Target, a plasmid stabilization system protein from Lacipirellulaceae: MSYSVFVTEEAQRQLLSSAVWWAQHRSVEQAERWLAGFESSIAGLSENADRHLLAAEDGSFDFDLRQLNFGVSGKPTHRALFRIHGSVVEVLAVRHLSQRDLKSGDL

Starting design, an 80-residue minibinder: DVRFLKRLLRRIRQQDPRGSGILEVMDEIFDFIENYYGGDDDEEIRRLYERLKEARENGDAEEFEKAFRQFVERLAEIER

The predicted pose of the binder on its target:
Amino acid sequence: MSYSVFVTEEAQRQLLSSAVWWAQHRSVEQAERWLAGFESSIAGLSENADRHLLAAEDGSFDFDLRQLNFGVSGKPTHRALFRIHGSVVEVLAVRHLSQRDLKSGDL
Amino acid sequence: DVRFLKRLLRRIRQQDPRGSGILEVMDEIFDFIENYYGGDDDEEIRRLYERLKEARENGDAEEFEKAFRQFVERLAEIER
Repeated sequence: MSYSVFVTEEAQRQLLSSAVWWAQHRSVEQAERWLAGFESSIAGLSENADRHLLAAEDGSFDFDLRQLNFGVSGKPTHRALFRIHGSVVEVLAVRHLSQRDLKSGDL
Repeated sequence: DVRFLKRLLRRIRQQDPRGSGILEVMDEIFDFIENYYGGDDDEEIRRLYERLKEARENGDAEEFEKAFRQFVERLAEIER
């Protein structure tokens, strides 16, 4: 099944803020690799969104919240939180894995 | 290497121009540019830096994006 992938304004902001953080605190090279790789993984949800497991926050929302983990060095550092609605994947947030579980009021 | 900046620019141009989040991203990008490229010797880079600063102070996302694109293009020219 093929999905149309939509990234919400807040998720886009979180993605860009994280990329800038990498550039400031690690290196521009790592930031570029992280952003490019995460963008590719998110785009891949068009073909594999239904294969991703429910997030730890499952049961806190009136829809199935799923997550996609990503890390530039092979170990995940971040996750994209998304839902599937028909043929659309909606990426709702991008967060560091150490951040607390999402609550419905955070969306 | 301006590849990171080109990637940021591409994502900014995909943003909903009416979204409030773009202004916060502008602040963060400008802070990065200030820290990384502040004090550049190139006269055009310094002029574009001042345009970015003014656009940020005015909250003018359209002007910021335009200046950022030219900033990235000039950096790419210098690298060649």

The site was a helical surface of the target, where nonpolar residues (including Leu15, Leu16, Val20, Ala23, Val28 and Leu35) lay among polar and charged ones (including Gln12, Arg13, Ser17, Glu32 and Glu39). The starting binder met it with Arg3, Phe4, Arg7 and Arg11 of helix 1, Gln15 of the following loop, and Glu24, Val25, Glu28, Phe32 and Tyr36 of helix 2.

All structures and binding outcomes came from prediction, and none from measurement. Each candidate was made from, and compared with, the baseline, meaning the best design up to that point. Mutations always refer to the binder.

## Candidate 1: L8F/Y36D

L8F/Y36D came out far behind the starting design in the prediction. Leu8 had only grazed target Leu16, Ala19, Val20 and Leu35, while Tyr36 had rested against target Val28. The candidate could not be placed reliably on the target. Phenylalanine may have crowded the interface, or aspartate may have suited the nonpolar valine poorly.

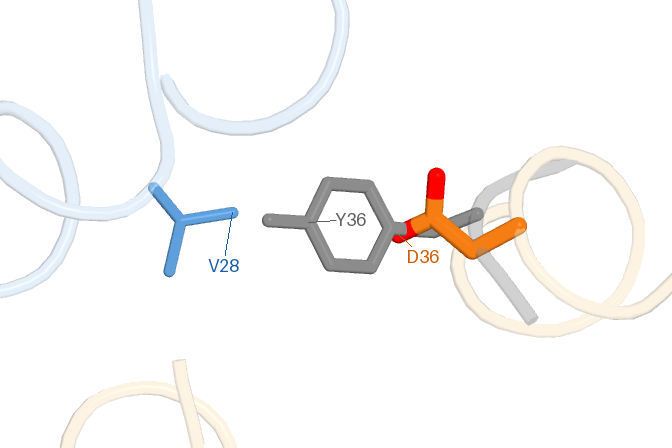
Y36D laid onto the baseline pose near target Val28, with the old side chain gray, the new one orange and the target blue. Throughout, dashed lines are the polar contacts of just the one model drawn; only those that persist from model to model count as bonds in the text.

## Candidate 2: R11P/E28A

The prediction put R11P/E28A far behind, with no dependable binding mode. Arg11 had hydrogen-bonded to target Gln12 and formed a salt bridge with Glu39, and Glu28 had hydrogen-bonded to target Ser17. Neither new side chain could supply such bonds, and proline probably also disturbed helix 1.

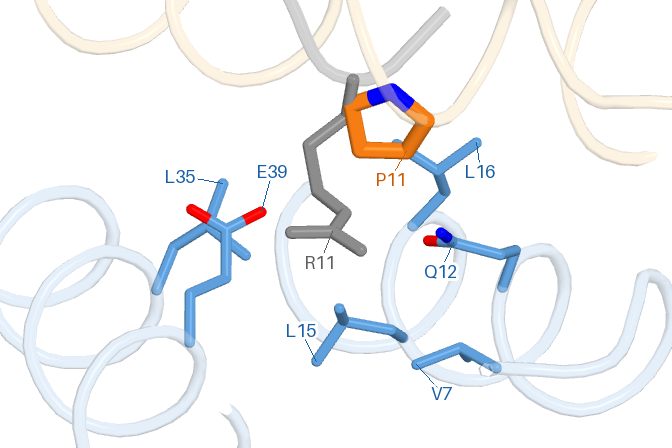
R11P with target Gln12, Leu15, Leu16 and Glu39.

## Candidate 3: F4L/E28Q

F4L/E28Q fell far behind in the prediction. Phe4 had lain across target Ala19, Ala23, Val28, Ala31 and Glu32. Leucine offered less surface there, and glutamine removed the charge beside target Ser17, but the modelled complex was too uncertain to show which change mattered.

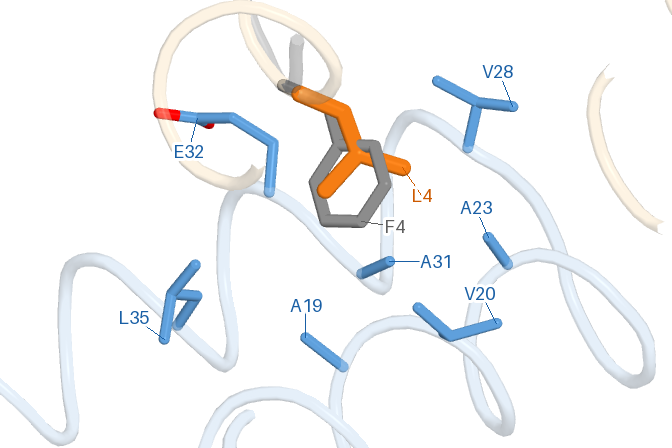
F4L among target Ala19, Ala23, Val28, Ala31 and Glu32.

## Candidate 4: G21K/I29M

With G21K/I29M, the design came out far behind in the prediction. These helix 2 positions had been marginal, Gly21 just reaching target Arg13 and Ile29 target Val20. No trustworthy pose emerged. Repulsion between lysine and target Arg13 was one possible cause, and altered packing around methionine another.

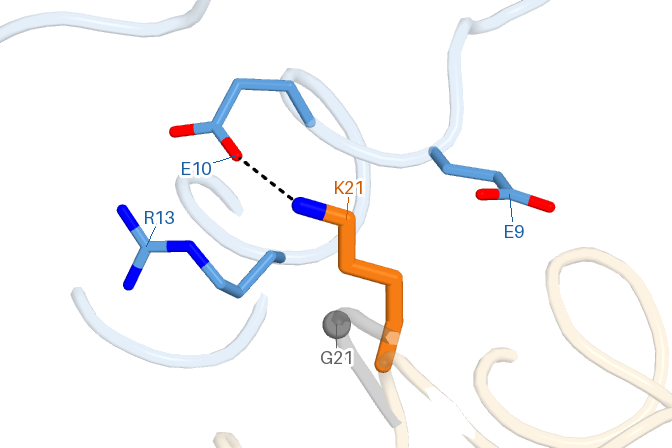
G21K near target Glu9, Glu10 and Arg13.

## Candidate 5: D31S/F32R

D31S/F32R ended far behind in the prediction, its placement unresolved. Asp31 had scarcely met target Gln24, whereas Phe32 had covered target Ala23, Gln24 and Val28. Putting a charge on that largely nonpolar patch seemed the likelier problem, although it was not tested alone.

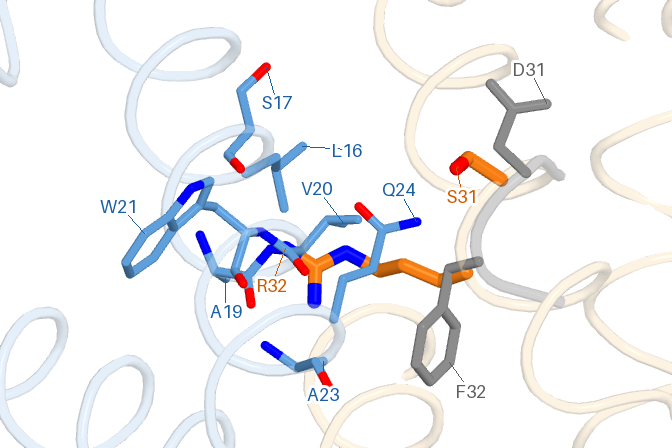
D31S/F32R laid onto the baseline pose, with target Val20, Trp21, Ala23 and Gln24.

## Candidate 6: F4I/R11S

The prediction left F4I/R11S far behind and gave no reliable complex. Serine was probably too short to reproduce the reach of Arg11 to target Gln12 and Glu39. The β-branched isoleucine may also have fitted less well than Phe4 against target Val28 and Ala31.

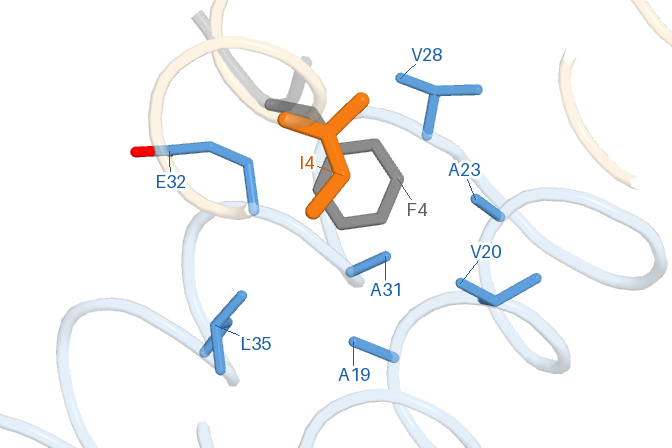
F4I with target Ala23, Val28, Ala31 and Glu32.

## Candidate 7: V25F/E28N

V25F/E28N came out far behind in the prediction. Val25 had sat against target Arg13 and Leu16, and Glu28 against target Ser17. New contacts could not be assigned with confidence, but an aromatic ring may have been too large for the space that valine occupied.

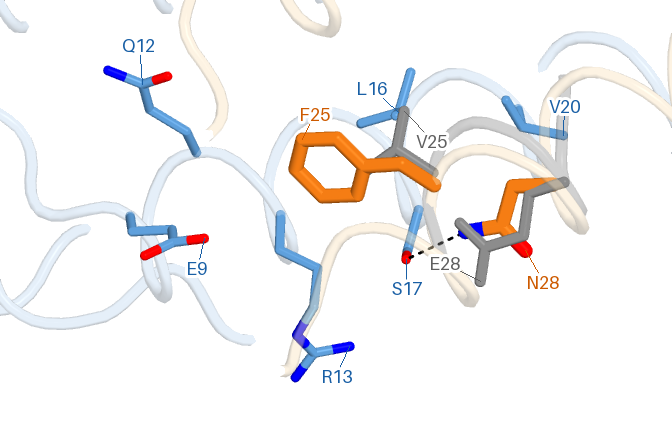
V25F/E28N facing target Arg13, Leu16, Ser17 and Val20.

## Candidate 8: R3W/R7K

R3W/R7K was predicted to fall far behind. Arg3 had leaned on target Glu32, and Arg7 had formed salt bridges with both target Glu32 and Glu39. Lysine kept the charge but lacked the broad guanidinium group that may have helped span these carboxylates. Without a credible pose, the bulky tryptophan remained a possible cause too.

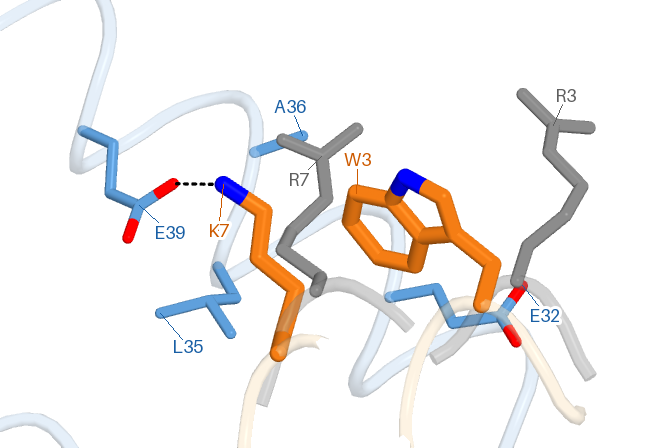
R3W/R7K with target Glu32, Leu35, Ala36 and Glu39.

## Candidate 9: F4I/E24D

In the prediction, F4I/E24D landed far behind and had no well-defined position on the target. Glu24 had formed a salt bridge with target Arg13, which the shorter aspartate may have struggled to reach. Isoleucine again replaced the ring beside target Val28, so either mutation could have contributed.

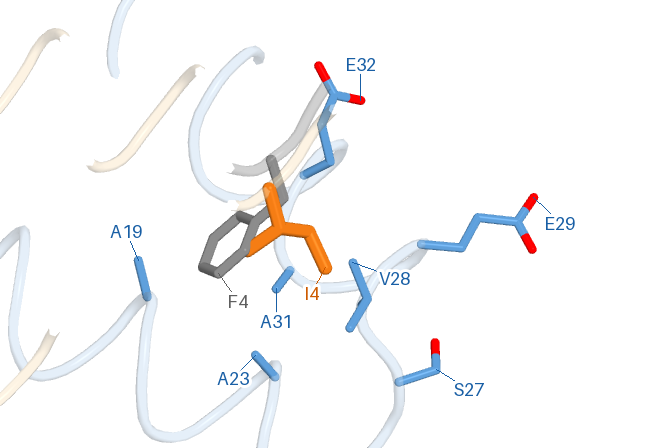
F4I laid onto the baseline pose, near target Ala23, Val28, Ala31 and Glu32.

## Candidate 10: F4L/Q15M

F4L/Q15M came out far ahead in the prediction and became the baseline. Leu4 kept contact with target Val28, Ala31 and Glu32 but no longer covered Ala19 or Ala23. In the loop, Gln15 had met only target Gln12, whereas Met15 lay against Arg13 as well. Binder Asp16 also gained a backbone hydrogen bond to target Glu9.

The flexible, nonpolar methionine may have settled the loop against the aliphatic parts of these target side chains. Because F4L had also appeared in candidate 3, its companion mutation evidently mattered, but neither F4L nor Q15M was tested alone.

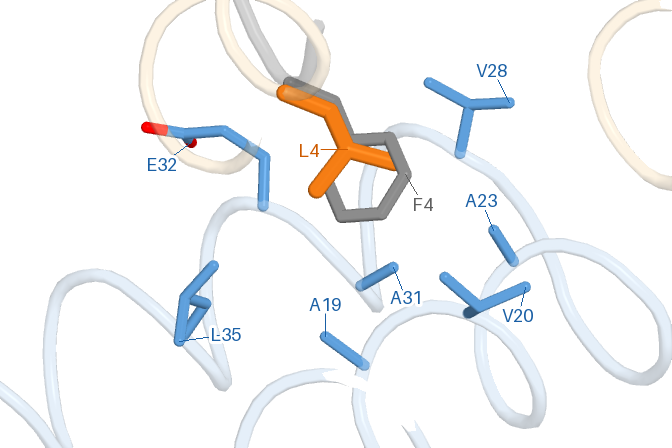
F4L beside target Ala19, Ala23, Val28, Ala31 and Glu32.

## Candidate 11: L4H/E24K

Against the new baseline, L4H/E24K came out far behind in the prediction, with no reliable pose. Histidine brought polarity to the position facing target Val28 and Ala31. Lysine reversed the charge that had paired with target Arg13, plausibly turning attraction into repulsion.

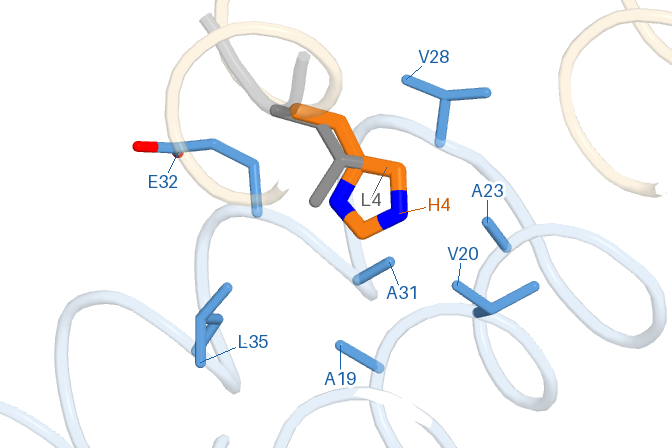
L4H laid onto the baseline pose, with target Val28, Ala31 and Glu32.

## Candidate 12: L4R/Q14W

The prediction placed L4R/Q14W far behind and left its binding mode uncertain. Arginine put a charge where Leu4 had met target Val28 and Ala31, while tryptophan replaced a helix 1 glutamine that hydrogen-bonded to target Gln12. Either mismatch could have accounted for the loss.

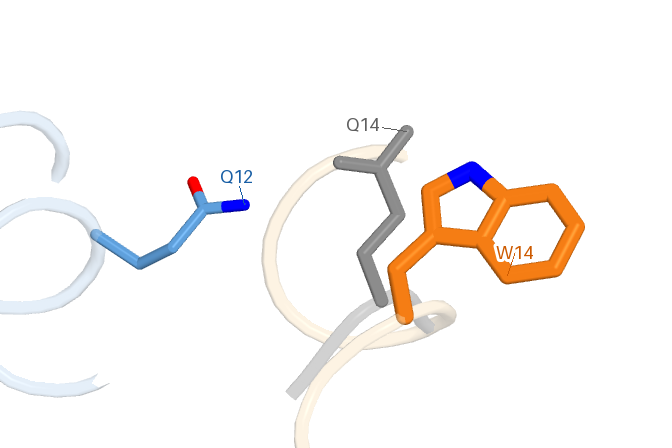
Q14W laid onto the baseline pose beside target Gln12.

## Candidate 13: R11H/G21P

R11H/G21P came out ahead in the prediction, and both mutations were carried forward. His11 gave up the arginine's salt bridge with target Glu39 and its packing against Leu15. It hydrogen-bonded to Glu39 instead, retained the hydrogen bond to target Gln12 and the contact with Leu16, and added a backbone hydrogen bond to Gln12.

In helix 2, Pro21 rested against target Glu9 and Arg13, where glycine had hardly reached Arg13. Proline is often tolerated early in a helix and may have added both rigidity and contact surface. The gain could not be divided between the mutations.

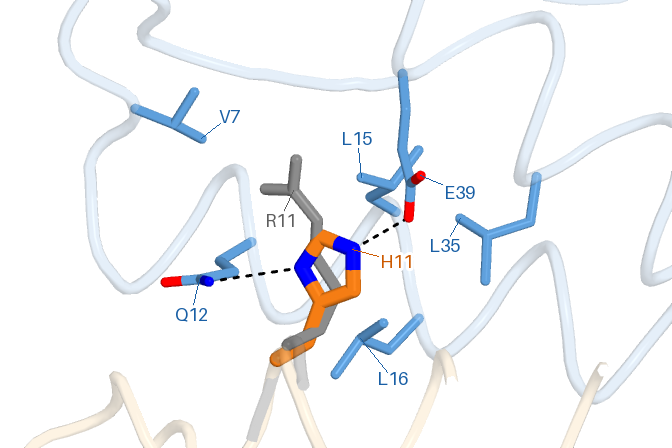
R11H with target Gln12, Leu15, Leu16 and Glu39.

## Candidate 14: P21Y/E28N

P21Y/E28N dropped far behind this baseline in the prediction. Tyr21 kept the contacts with target Glu9 and Arg13 and added Glu10, while Asn28 still hydrogen-bonded to target Ser17 but no longer packed against it. Elsewhere, His11 lost its backbone hydrogen bond to target Gln12, and Met15 left target Arg13. The larger ring may have displaced the loop, though the contacts did not clearly explain so large a drop.

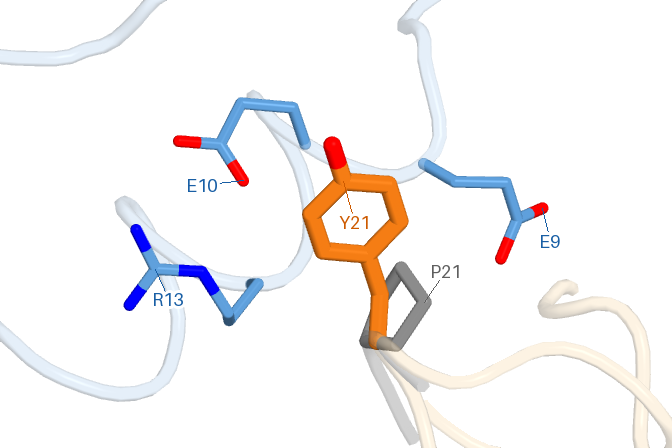
P21Y against target Glu9, Glu10 and Arg13.

## Candidate 15: H11Y/D31Y

For H11Y/D31Y, the predicted result lay far behind the baseline. Tyr11 reached target Leu15 and Leu35 and kept a hydrogen bond to Glu39, and Tyr31 made fuller contact with target Gln24 than aspartate had. However, binder positions 11 and 14 stopped hydrogen-bonding to target Gln12, and Met15 parted from target Gln12 and Arg13. The added packing apparently did not make up for this disrupted network.

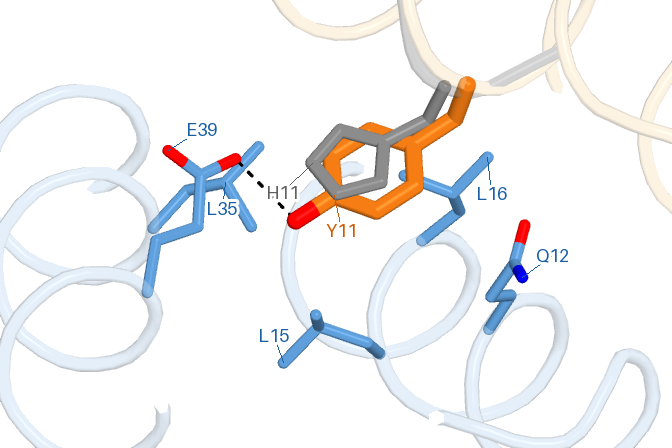
H11Y among target Gln12, Leu15, Leu16, Leu35 and Glu39.

## Candidate 16: D1M/V25I

D1M/V25I came out about level in the prediction and was not retained. The N-terminal Met1 packed against target Val28, which aspartate had only brushed. Position 25 kept target Leu16 but exchanged Arg13 for Ser17. Binder Leu8 gained contact with target Leu16, and Glu28 a salt bridge with target Arg13.

These gains may have been offset elsewhere: binder Glu24 approached the like-charged target Glu10, His11 lost its backbone hydrogen bond to target Gln12, and Met15 lost its packing.

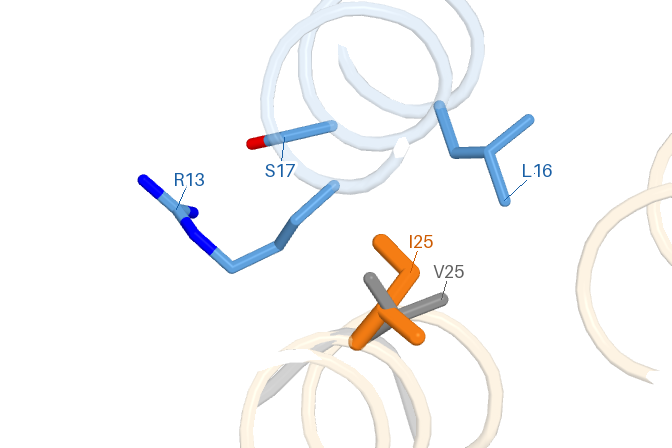
V25I with target Arg13, Leu16 and Ser17.

## Candidate 17: L8M/V25I

The prediction had L8M/V25I roughly even with the baseline, which stayed in place. Met8 extended the leucine's contact with target Val20 to Leu16 and Ala19. Ile25 again shifted toward target Ser17, accompanied by the same new salt bridge and like-charge approach. His11 lost its backbone hydrogen bond and Phe32 its contact with target Gln24, so gains and losses appeared to cancel.

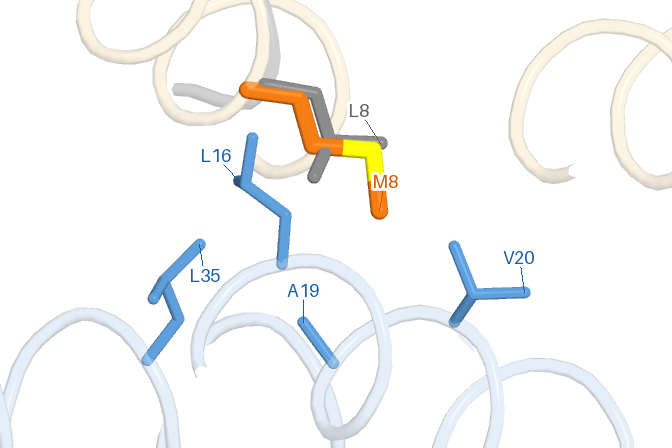
L8M near target Leu16, Ala19, Val20 and Leu35.

## Candidate 18: V25I/E28V

V25I/E28V came out neither clearly ahead nor behind in the prediction and was not kept. Ile25 lay against target Leu16 and Ser17, and Val28 traded the glutamate's hydrogen bond to Ser17 for nonpolar contact with target Val20. Binder Leu8 and Phe32 gained packing on target Leu16 and Val20, respectively. Meanwhile, Glu24 neared target Glu10, His11 lost its backbone hydrogen bond, Met15 left target Arg13 and Phe32 left target Gln24.

The Ser17 hydrogen bond was thus dispensable in this setting, which cautioned against blaming its loss for earlier setbacks involving position 28.

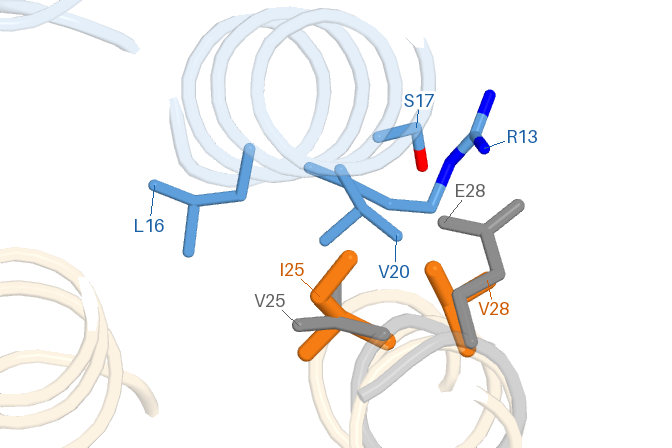
V25I/E28V facing target Arg13, Leu16, Ser17 and Val20.

## The final design and the target's preferences

The best design overall was candidate 13, which carried F4L/R11H/Q15M/G21P and came out far ahead of the start in the prediction, with a confidently modelled interface.

Final sequence: DVRLLKRLLRHIRQMDPRGSPILEVMDEIFDFIENYYGGDDDEEIRRLYERLKEARENGDAEEFEKAFRQFVERLAEIER

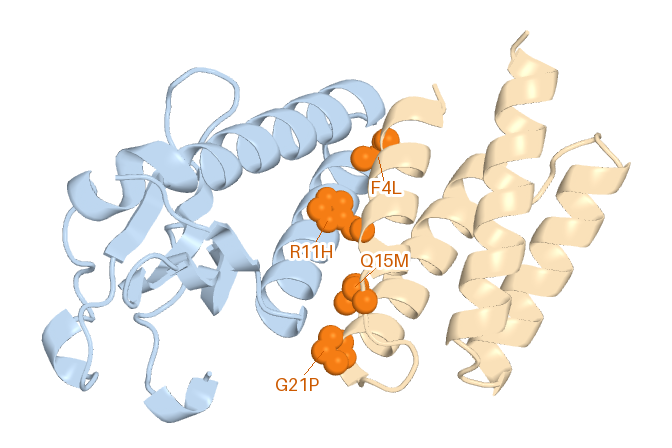
The whole final complex, with the target pale blue, the binder pale orange and the side chains that differ from the start as orange spheres.

Because mutations came in pairs, preferences at single positions remained inferences. On binder helix 1, the predictions favored a nonpolar residue at position 4 against target Val28 and Ala31, and leucine or methionine at position 8 against target Val20. Arginines complemented the acidic residues, with Arg7 bridging target Glu32 and Glu39, and Arg10 pairing with Glu39. His11 and Gln14 supplied hydrogen bonds to target Gln12.

In the loop and helix 2, the favored design had flexible Met15 and compact Pro21 against target Arg13, with Asp16 forming a backbone hydrogen bond to target Glu9. Acidic Glu24 paired with target Arg13, valine or isoleucine at position 25 covered target Leu16, and aromatic Phe32 and Tyr36 met target Val28. Position 28 accepted glutamate or, alongside Ile25, valine.

The predictions disfavored candidates that put polar or charged residues at binder positions 4, 32 or 36, shortened or reversed the acid at 24, placed lysine at 21, or put proline or serine at 11. Those with new aromatic bulk at 8, 14, 21 or 25, or tyrosine at 11, also fell behind. Extra packing brought no predicted advantage when hydrogen bonding to target Gln12 was lost along with it.